# Nanobody replacements against a PIN domain-containing protein

The target was a PIN domain-containing protein: MSEIIMDTNILCSGLYSASGASFKILEHLAAGRIRLALSTPLLFEYEDVLKRNQTKLNLLDEDIDVVLDNLCAFSRFQKVYFLWRPYLPDAKDDLVLELAVAAKVKTVVTHNLKDFVGIDKFGVEAIVPKTLLERL

The starting nanobody, numbered sequentially along its chain: EVQLVESGGGLVQPGGSLTLSCAASGSSISIYDMAWYRQAPGKKRELVAGIRRTGKTSYMDSVKGRFTISRDNAKNSVYLQMNSLRAEDTAVYYCAARGEYSFLYDYWGQGTLVTVSS

However plausible they look, all structures and binding effects here were predicted, not measured.

## Lys56Trp + Leu104Val

Lys56Trp + Leu104Val was a far poorer predicted binder than its parent, the starting nanobody. In the parent's CDR2 loop, Lys56 formed a salt bridge with target Glu62, while Leu104 in CDR3 rested against target Phe23. The new design could not be placed reliably, perhaps because tryptophan removed the charge or valine shortened the hydrophobic reach.

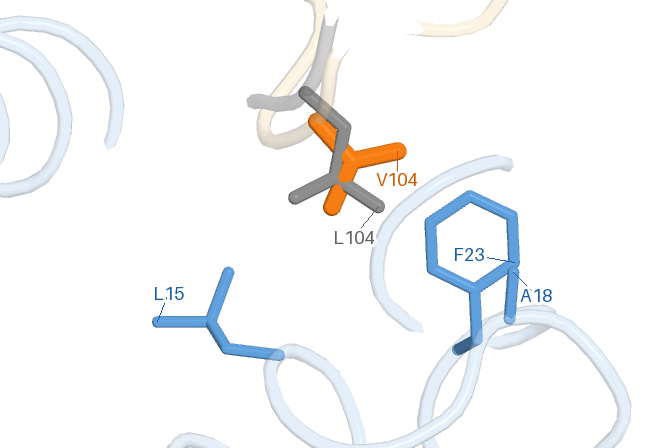
Leu104Val, with the old side chain gray, the new one orange, and target Leu15, Ala18 and Phe23 blue. The close-ups each come from a single predicted structure, whose polar contacts are dashed; only those that persist from model to model count as bonds in the text.

## Ile31Leu + Phe103Trp

Ile31Leu + Phe103Trp came out behind in the prediction. Binder position 31, in CDR1, made no consistent contact before or after. Phe103, in CDR3, sat among target Leu15, Leu26, Val67, Asn70, Leu71 and Phe74, a largely hydrophobic patch formed by helices. Tryptophan kept those neighbours, reached target Leu11 and hydrogen-bonded to the Leu26 backbone. These richer contacts did not explain the setback, and the parent stayed.

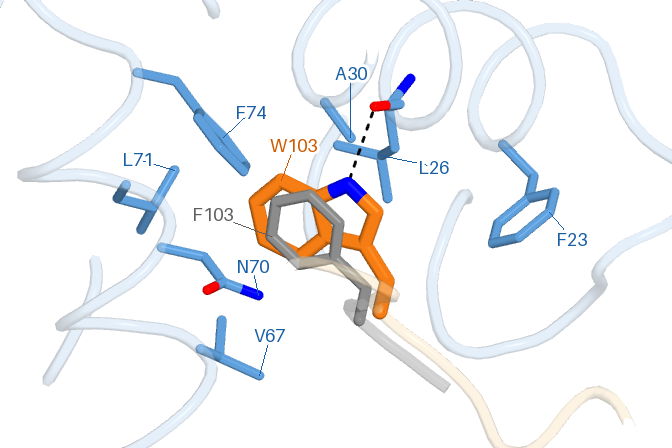
Phe103Trp among target Phe23, Leu26, Val67, Asn70, Leu71 and Phe74.

## Ser58Arg + Tyr101Ser

Ser58Arg + Tyr101Ser was predicted to impair binding severely. Ser58 in CDR2 had fitted against target Leu60 and Glu62, and Tyr101 in CDR3 against target Ala73 and Phe74. No dependable arrangement emerged. Arginine might seem suited to a nearby glutamate, but its bulk may have been too much here.

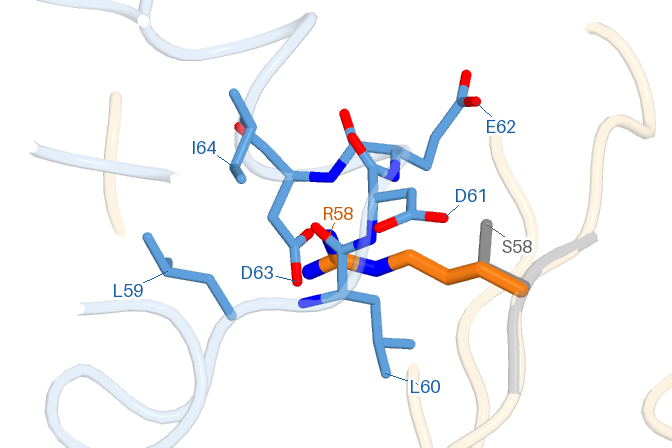
Ser58Arg laid onto the parent's pose, near target Leu60, Glu62 and Asp63.

## Arg98Asn + Ser102Met

With Arg98Asn + Ser102Met, both in CDR3, the design fell far behind in the prediction. Arg98 had formed a salt bridge with target Asp63 and leaned on Val66, and binder Ser102 had made a backbone hydrogen bond to target Asn70. The new geometry was uncertain. Short, neutral asparagine could not supply that salt bridge, though the larger methionine may also have interfered.

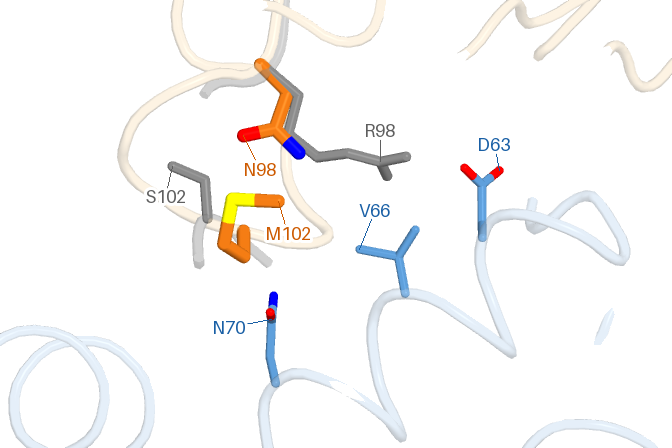
Arg98Asn + Ser102Met laid onto the parent's pose, with target Asp63, Val66 and Asn70.

## Asp33Met + Phe103Leu

Asp33Met + Phe103Leu was expected to hurt badly. Asp33 in CDR1 had only grazed target Val66, whereas binder Phe103 had occupied the hydrophobic patch. Leucine offered less surface than the ring and may have filled that space poorly, but no trustworthy structure was available to confirm it.

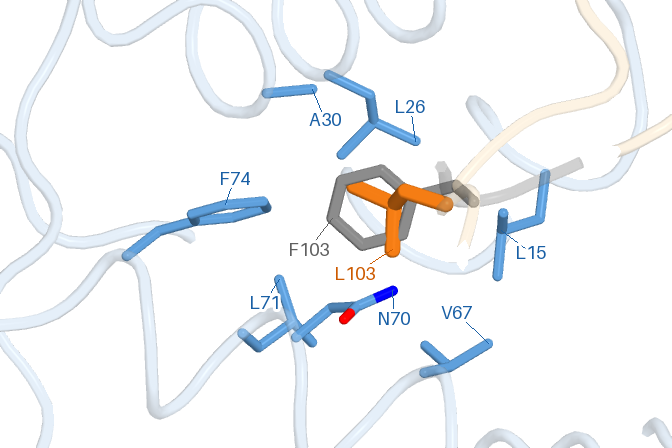
Phe103Leu with target Leu15, Leu26, Val67, Leu71 and Phe74.

## Ser58Lys + Tyr59Leu

The CDR2 pair Ser58Lys + Tyr59Leu made a much poorer predicted binder. Ser58 had lain against target Leu60 and Glu62, with binder Tyr59 just brushing Leu60. As with arginine, a long positive side chain at 58 came with an unresolved complex, suggesting that space mattered more than charge.

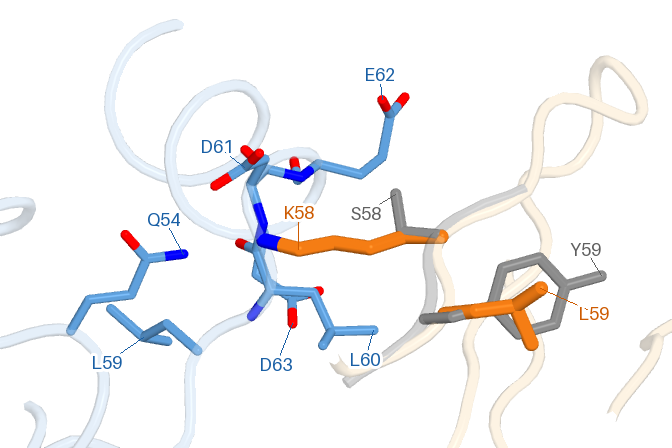
Ser58Lys + Tyr59Leu laid onto the parent's pose, near target Leu60, Asp61 and Glu62.

## Tyr59His + Phe103Leu

Tyr59His + Phe103Leu also came out far behind in the prediction. It altered a marginal contact with target Leu60 and an extensive one with the hydrophobic patch, leaving the binder's position in doubt. Leucine at 103 had now fared badly with different partners, which cast suspicion on it without isolating it.

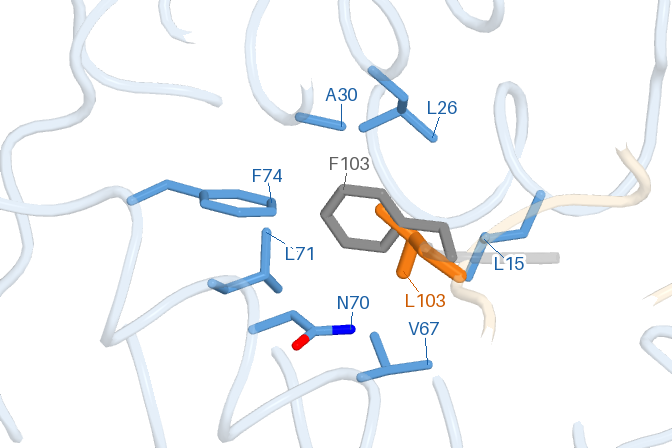
Phe103Leu beside target Leu26, Ala30, Val67, Asn70 and Phe74.

## Leu104Ile + Asp106Glu

Leu104Ile + Asp106Glu, a conservative pair in CDR3, was predicted to impair binding. Leu104 had met target Phe23, while binder Asp106 had no regular partner. Isoleucine, like valine, branches close to the backbone and may have fitted less well, although the new contacts could not be established.

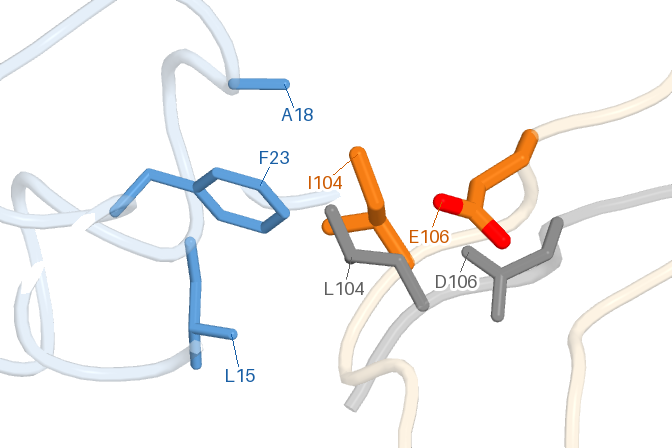
Leu104Ile + Asp106Glu with target Leu15, Ala18 and Phe23.

## Tyr59Ala + Tyr105Asn

The prediction put Tyr59Ala + Tyr105Asn far behind the parent. These binder tyrosines had only skimmed target Leu60 and Asp63, respectively, yet without them no convincing complex formed. Such light contacts did not account for so large a loss.

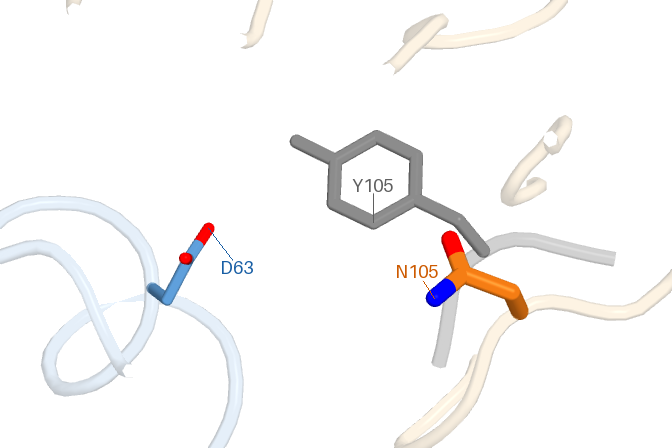
Tyr105Asn beside target Asp63.

## Tyr101Glu + Leu104Tyr

Tyr101Glu + Leu104Tyr was expected to hurt greatly, so the starting nanobody remained the parent. The design put a charge where binder Tyr101 had met target Ala73 and Phe74, and a larger, more polar side chain where binder Leu104 had met target Phe23. Either might have suited these nonpolar surfaces poorly, but the modelled placement was too uncertain to tell.

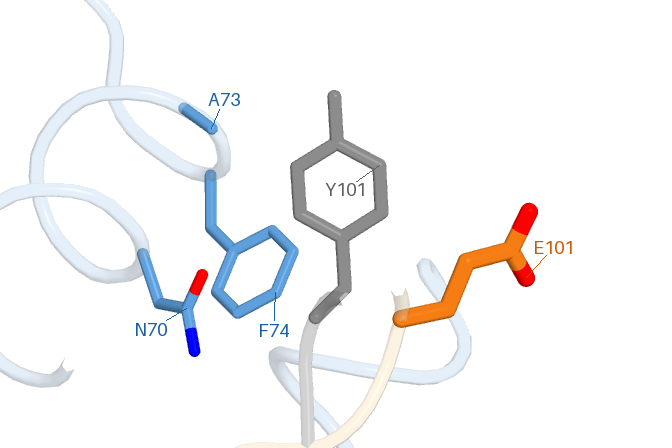
Tyr101Glu laid onto the parent's pose, with target Asn70, Ala73 and Phe74.

## Thr57Ala + Ser58Gly

Thr57Ala + Ser58Gly was a better predicted binder and became the parent. In CDR2, Thr57 had lacked a stable contact, while alanine lightly touched target Glu62. Gly58 only brushed target Leu60 and Glu62, where serine had pressed against them. Elsewhere, binder framework residue Leu47 gained packing against target Asn58, and binder Phe103 lost contact with target Leu15. Trimming CDR2 may have let the nanobody settle differently, though neither replacement could be credited alone.

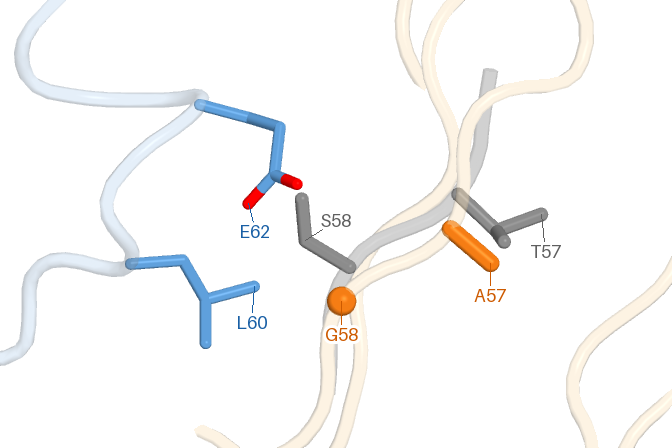
Thr57Ala + Ser58Gly with target Leu60 and Glu62.

## Lys56Arg + Phe103Val

Against this new parent, Lys56Arg + Phe103Val was predicted to impair binding sharply. Binder Lys56 had rested on target Glu62, and arginine preserved its charge. Valine, however, removed most of the side chain that had covered the hydrophobic patch. That seemed the likelier cause, in line with the leucine designs, though the complex could not be modelled with confidence.

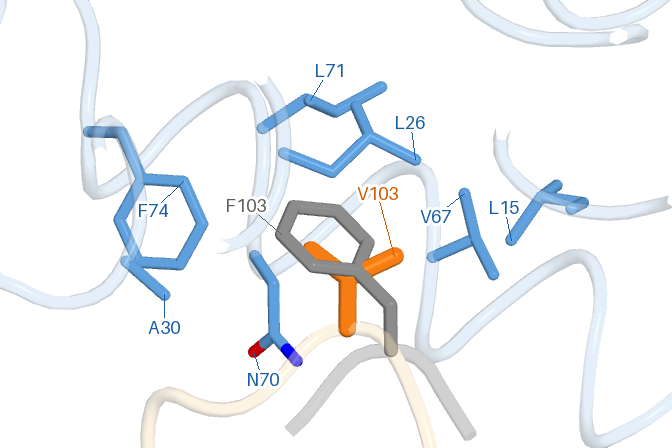
Phe103Val among target Leu26, Val67, Asn70, Leu71 and Phe74.

## Ser102Ala + Phe103Trp

Ser102Ala + Phe103Trp came out ahead in the prediction and was carried forward. Binder Ala102 kept the backbone hydrogen bond to target Asn70, which needed no serine hydroxyl. Trp103 retained the packing against target Leu26, Val67, Asn70, Leu71 and Phe74 and added a hydrogen bond to the Leu26 backbone, something its ring NH allowed and phenylalanine could not offer.

That bond had also appeared in the poorer Ile31Leu + Phe103Trp design, so it did not guarantee a gain. The partner replacement or the trimmed CDR2 may have made the difference.

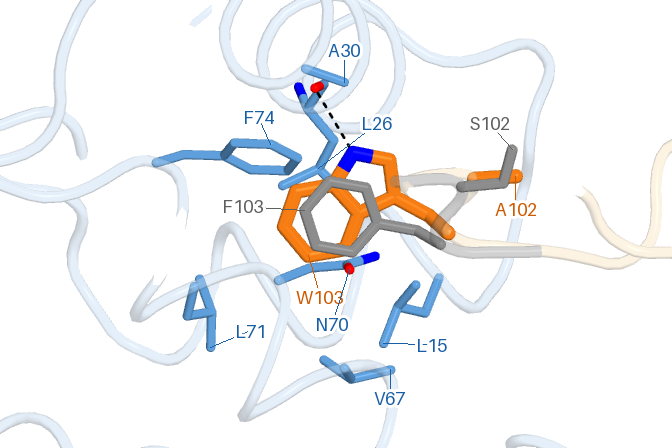
Ser102Ala + Phe103Trp with target Leu26, Val67, Asn70, Leu71 and Phe74.

## Glu100Lys + Tyr101Gly

Glu100Lys + Tyr101Gly was expected to help, and both CDR3 replacements joined the parent. Position 100 had no lasting contact with either side chain. Tyr101 had lain against target Phe74, whereas glycine merely grazed target Ala30, Asn70 and Phe74. The contacts left the gain unexplained. Glycine may have eased the loop's shape, or lysine may have better suited a site bearing acidic residues.

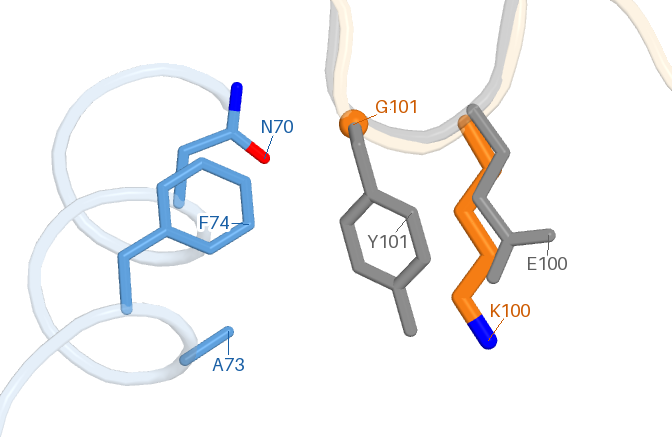
Glu100Lys + Tyr101Gly with target Asn70, Ala73 and Phe74.

## Gly58Met + Trp103Phe

Gly58Met + Trp103Phe gave a far poorer predicted binder and was dropped. It added bulk where glycine had skimmed target Leu60 and Glu62, and removed the hydrogen-bond donor for the target's Leu26 backbone. No reliable placement resulted. Since earlier parents had accommodated phenylalanine, crowding at 58 was a reasonable suspect.

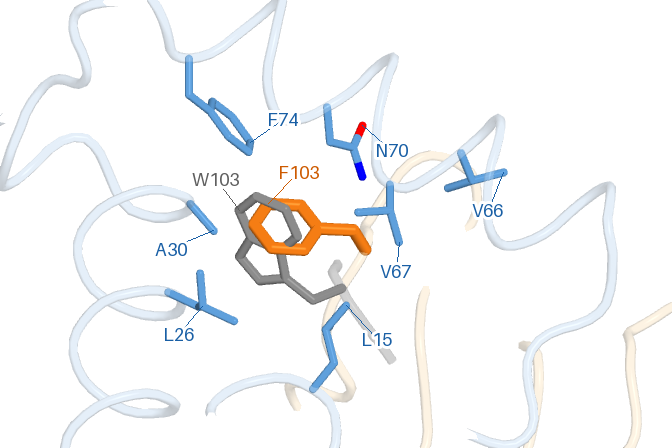
Trp103Phe among target Leu26, Val66, Val67, Asn70 and Phe74.

## Gly50Ser + Gly58Ala

Gly50Ser + Gly58Ala came out behind in the prediction, leaving the parent unchanged. In CDR2, Ser50 kept glycine's faint contact with target Leu60 and also grazed Asp63, while binder Ala58 sat more firmly against target Leu60 and Glu62. Binder Tyr105 gained a hydrogen bond to target Asp63, but binder Met60 and Leu104 lost their packing against target Leu60 and Leu15, respectively. Even small additions may have shifted the wider fit.

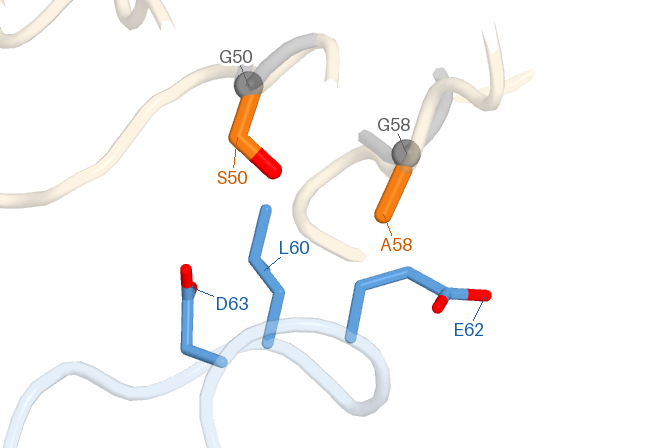
Gly50Ser + Gly58Ala with target Leu60, Glu62 and Asp63.

## Thr57Ala + Ser58Gly + Glu100Lys + Tyr101Gly + Ser102Ala + Phe103Trp

The best design combined these replacements and was a far better predicted binder than the start, with a confidently modelled interface: EVQLVESGGGLVQPGGSLTLSCAASGSSISIYDMAWYRQAPGKKRELVAGIRRTGKAGYMDSVKGRFTISRDNAKNSVYLQMNSLRAEDTAVYYCAARGKGAWLYDYWGQGTLVTVSS

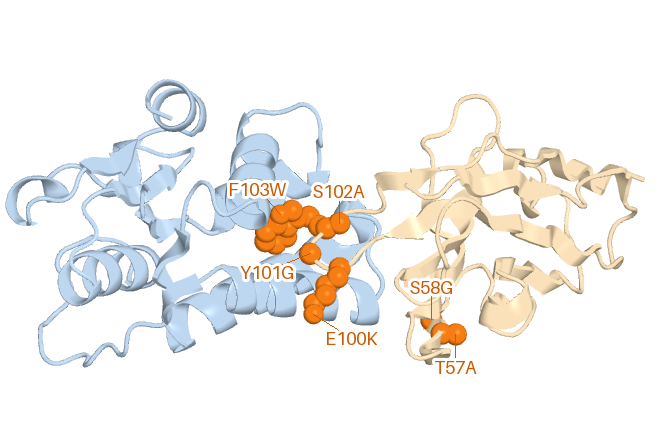
The whole final complex, with the target pale blue, the binder pale orange and the changed side chains as orange spheres.

The predictions favored a large aromatic residue at binder position 103 against the target's hydrophobic helices, with tryptophan in the best design also bonding to the Leu26 backbone. Beside it, binder Leu104 covered target Leu15 and Phe23, and a small residue at 102 made the backbone bond to target Asn70.

They also favored keeping positive side chains opposite the target's acids: binder Arg98 paired with Asp63, while binder Arg52 and Lys56 lay against Glu62. In the framework, Arg45 and Leu47 made backbone hydrogen bonds to target Asn58, and the binder's nonpolar Leu47 and Met60 met target Leu60.

Glycine at binder positions 50, 58 and 101 belonged to the favored combination. Bulk at 58, smaller aliphatic residues at 103, departures from leucine at 104 and loss of charge at 56 or 98 all accompanied poorer predictions and looked best avoided. Because every replacement came with a partner, these preferences remained inferences from pairs.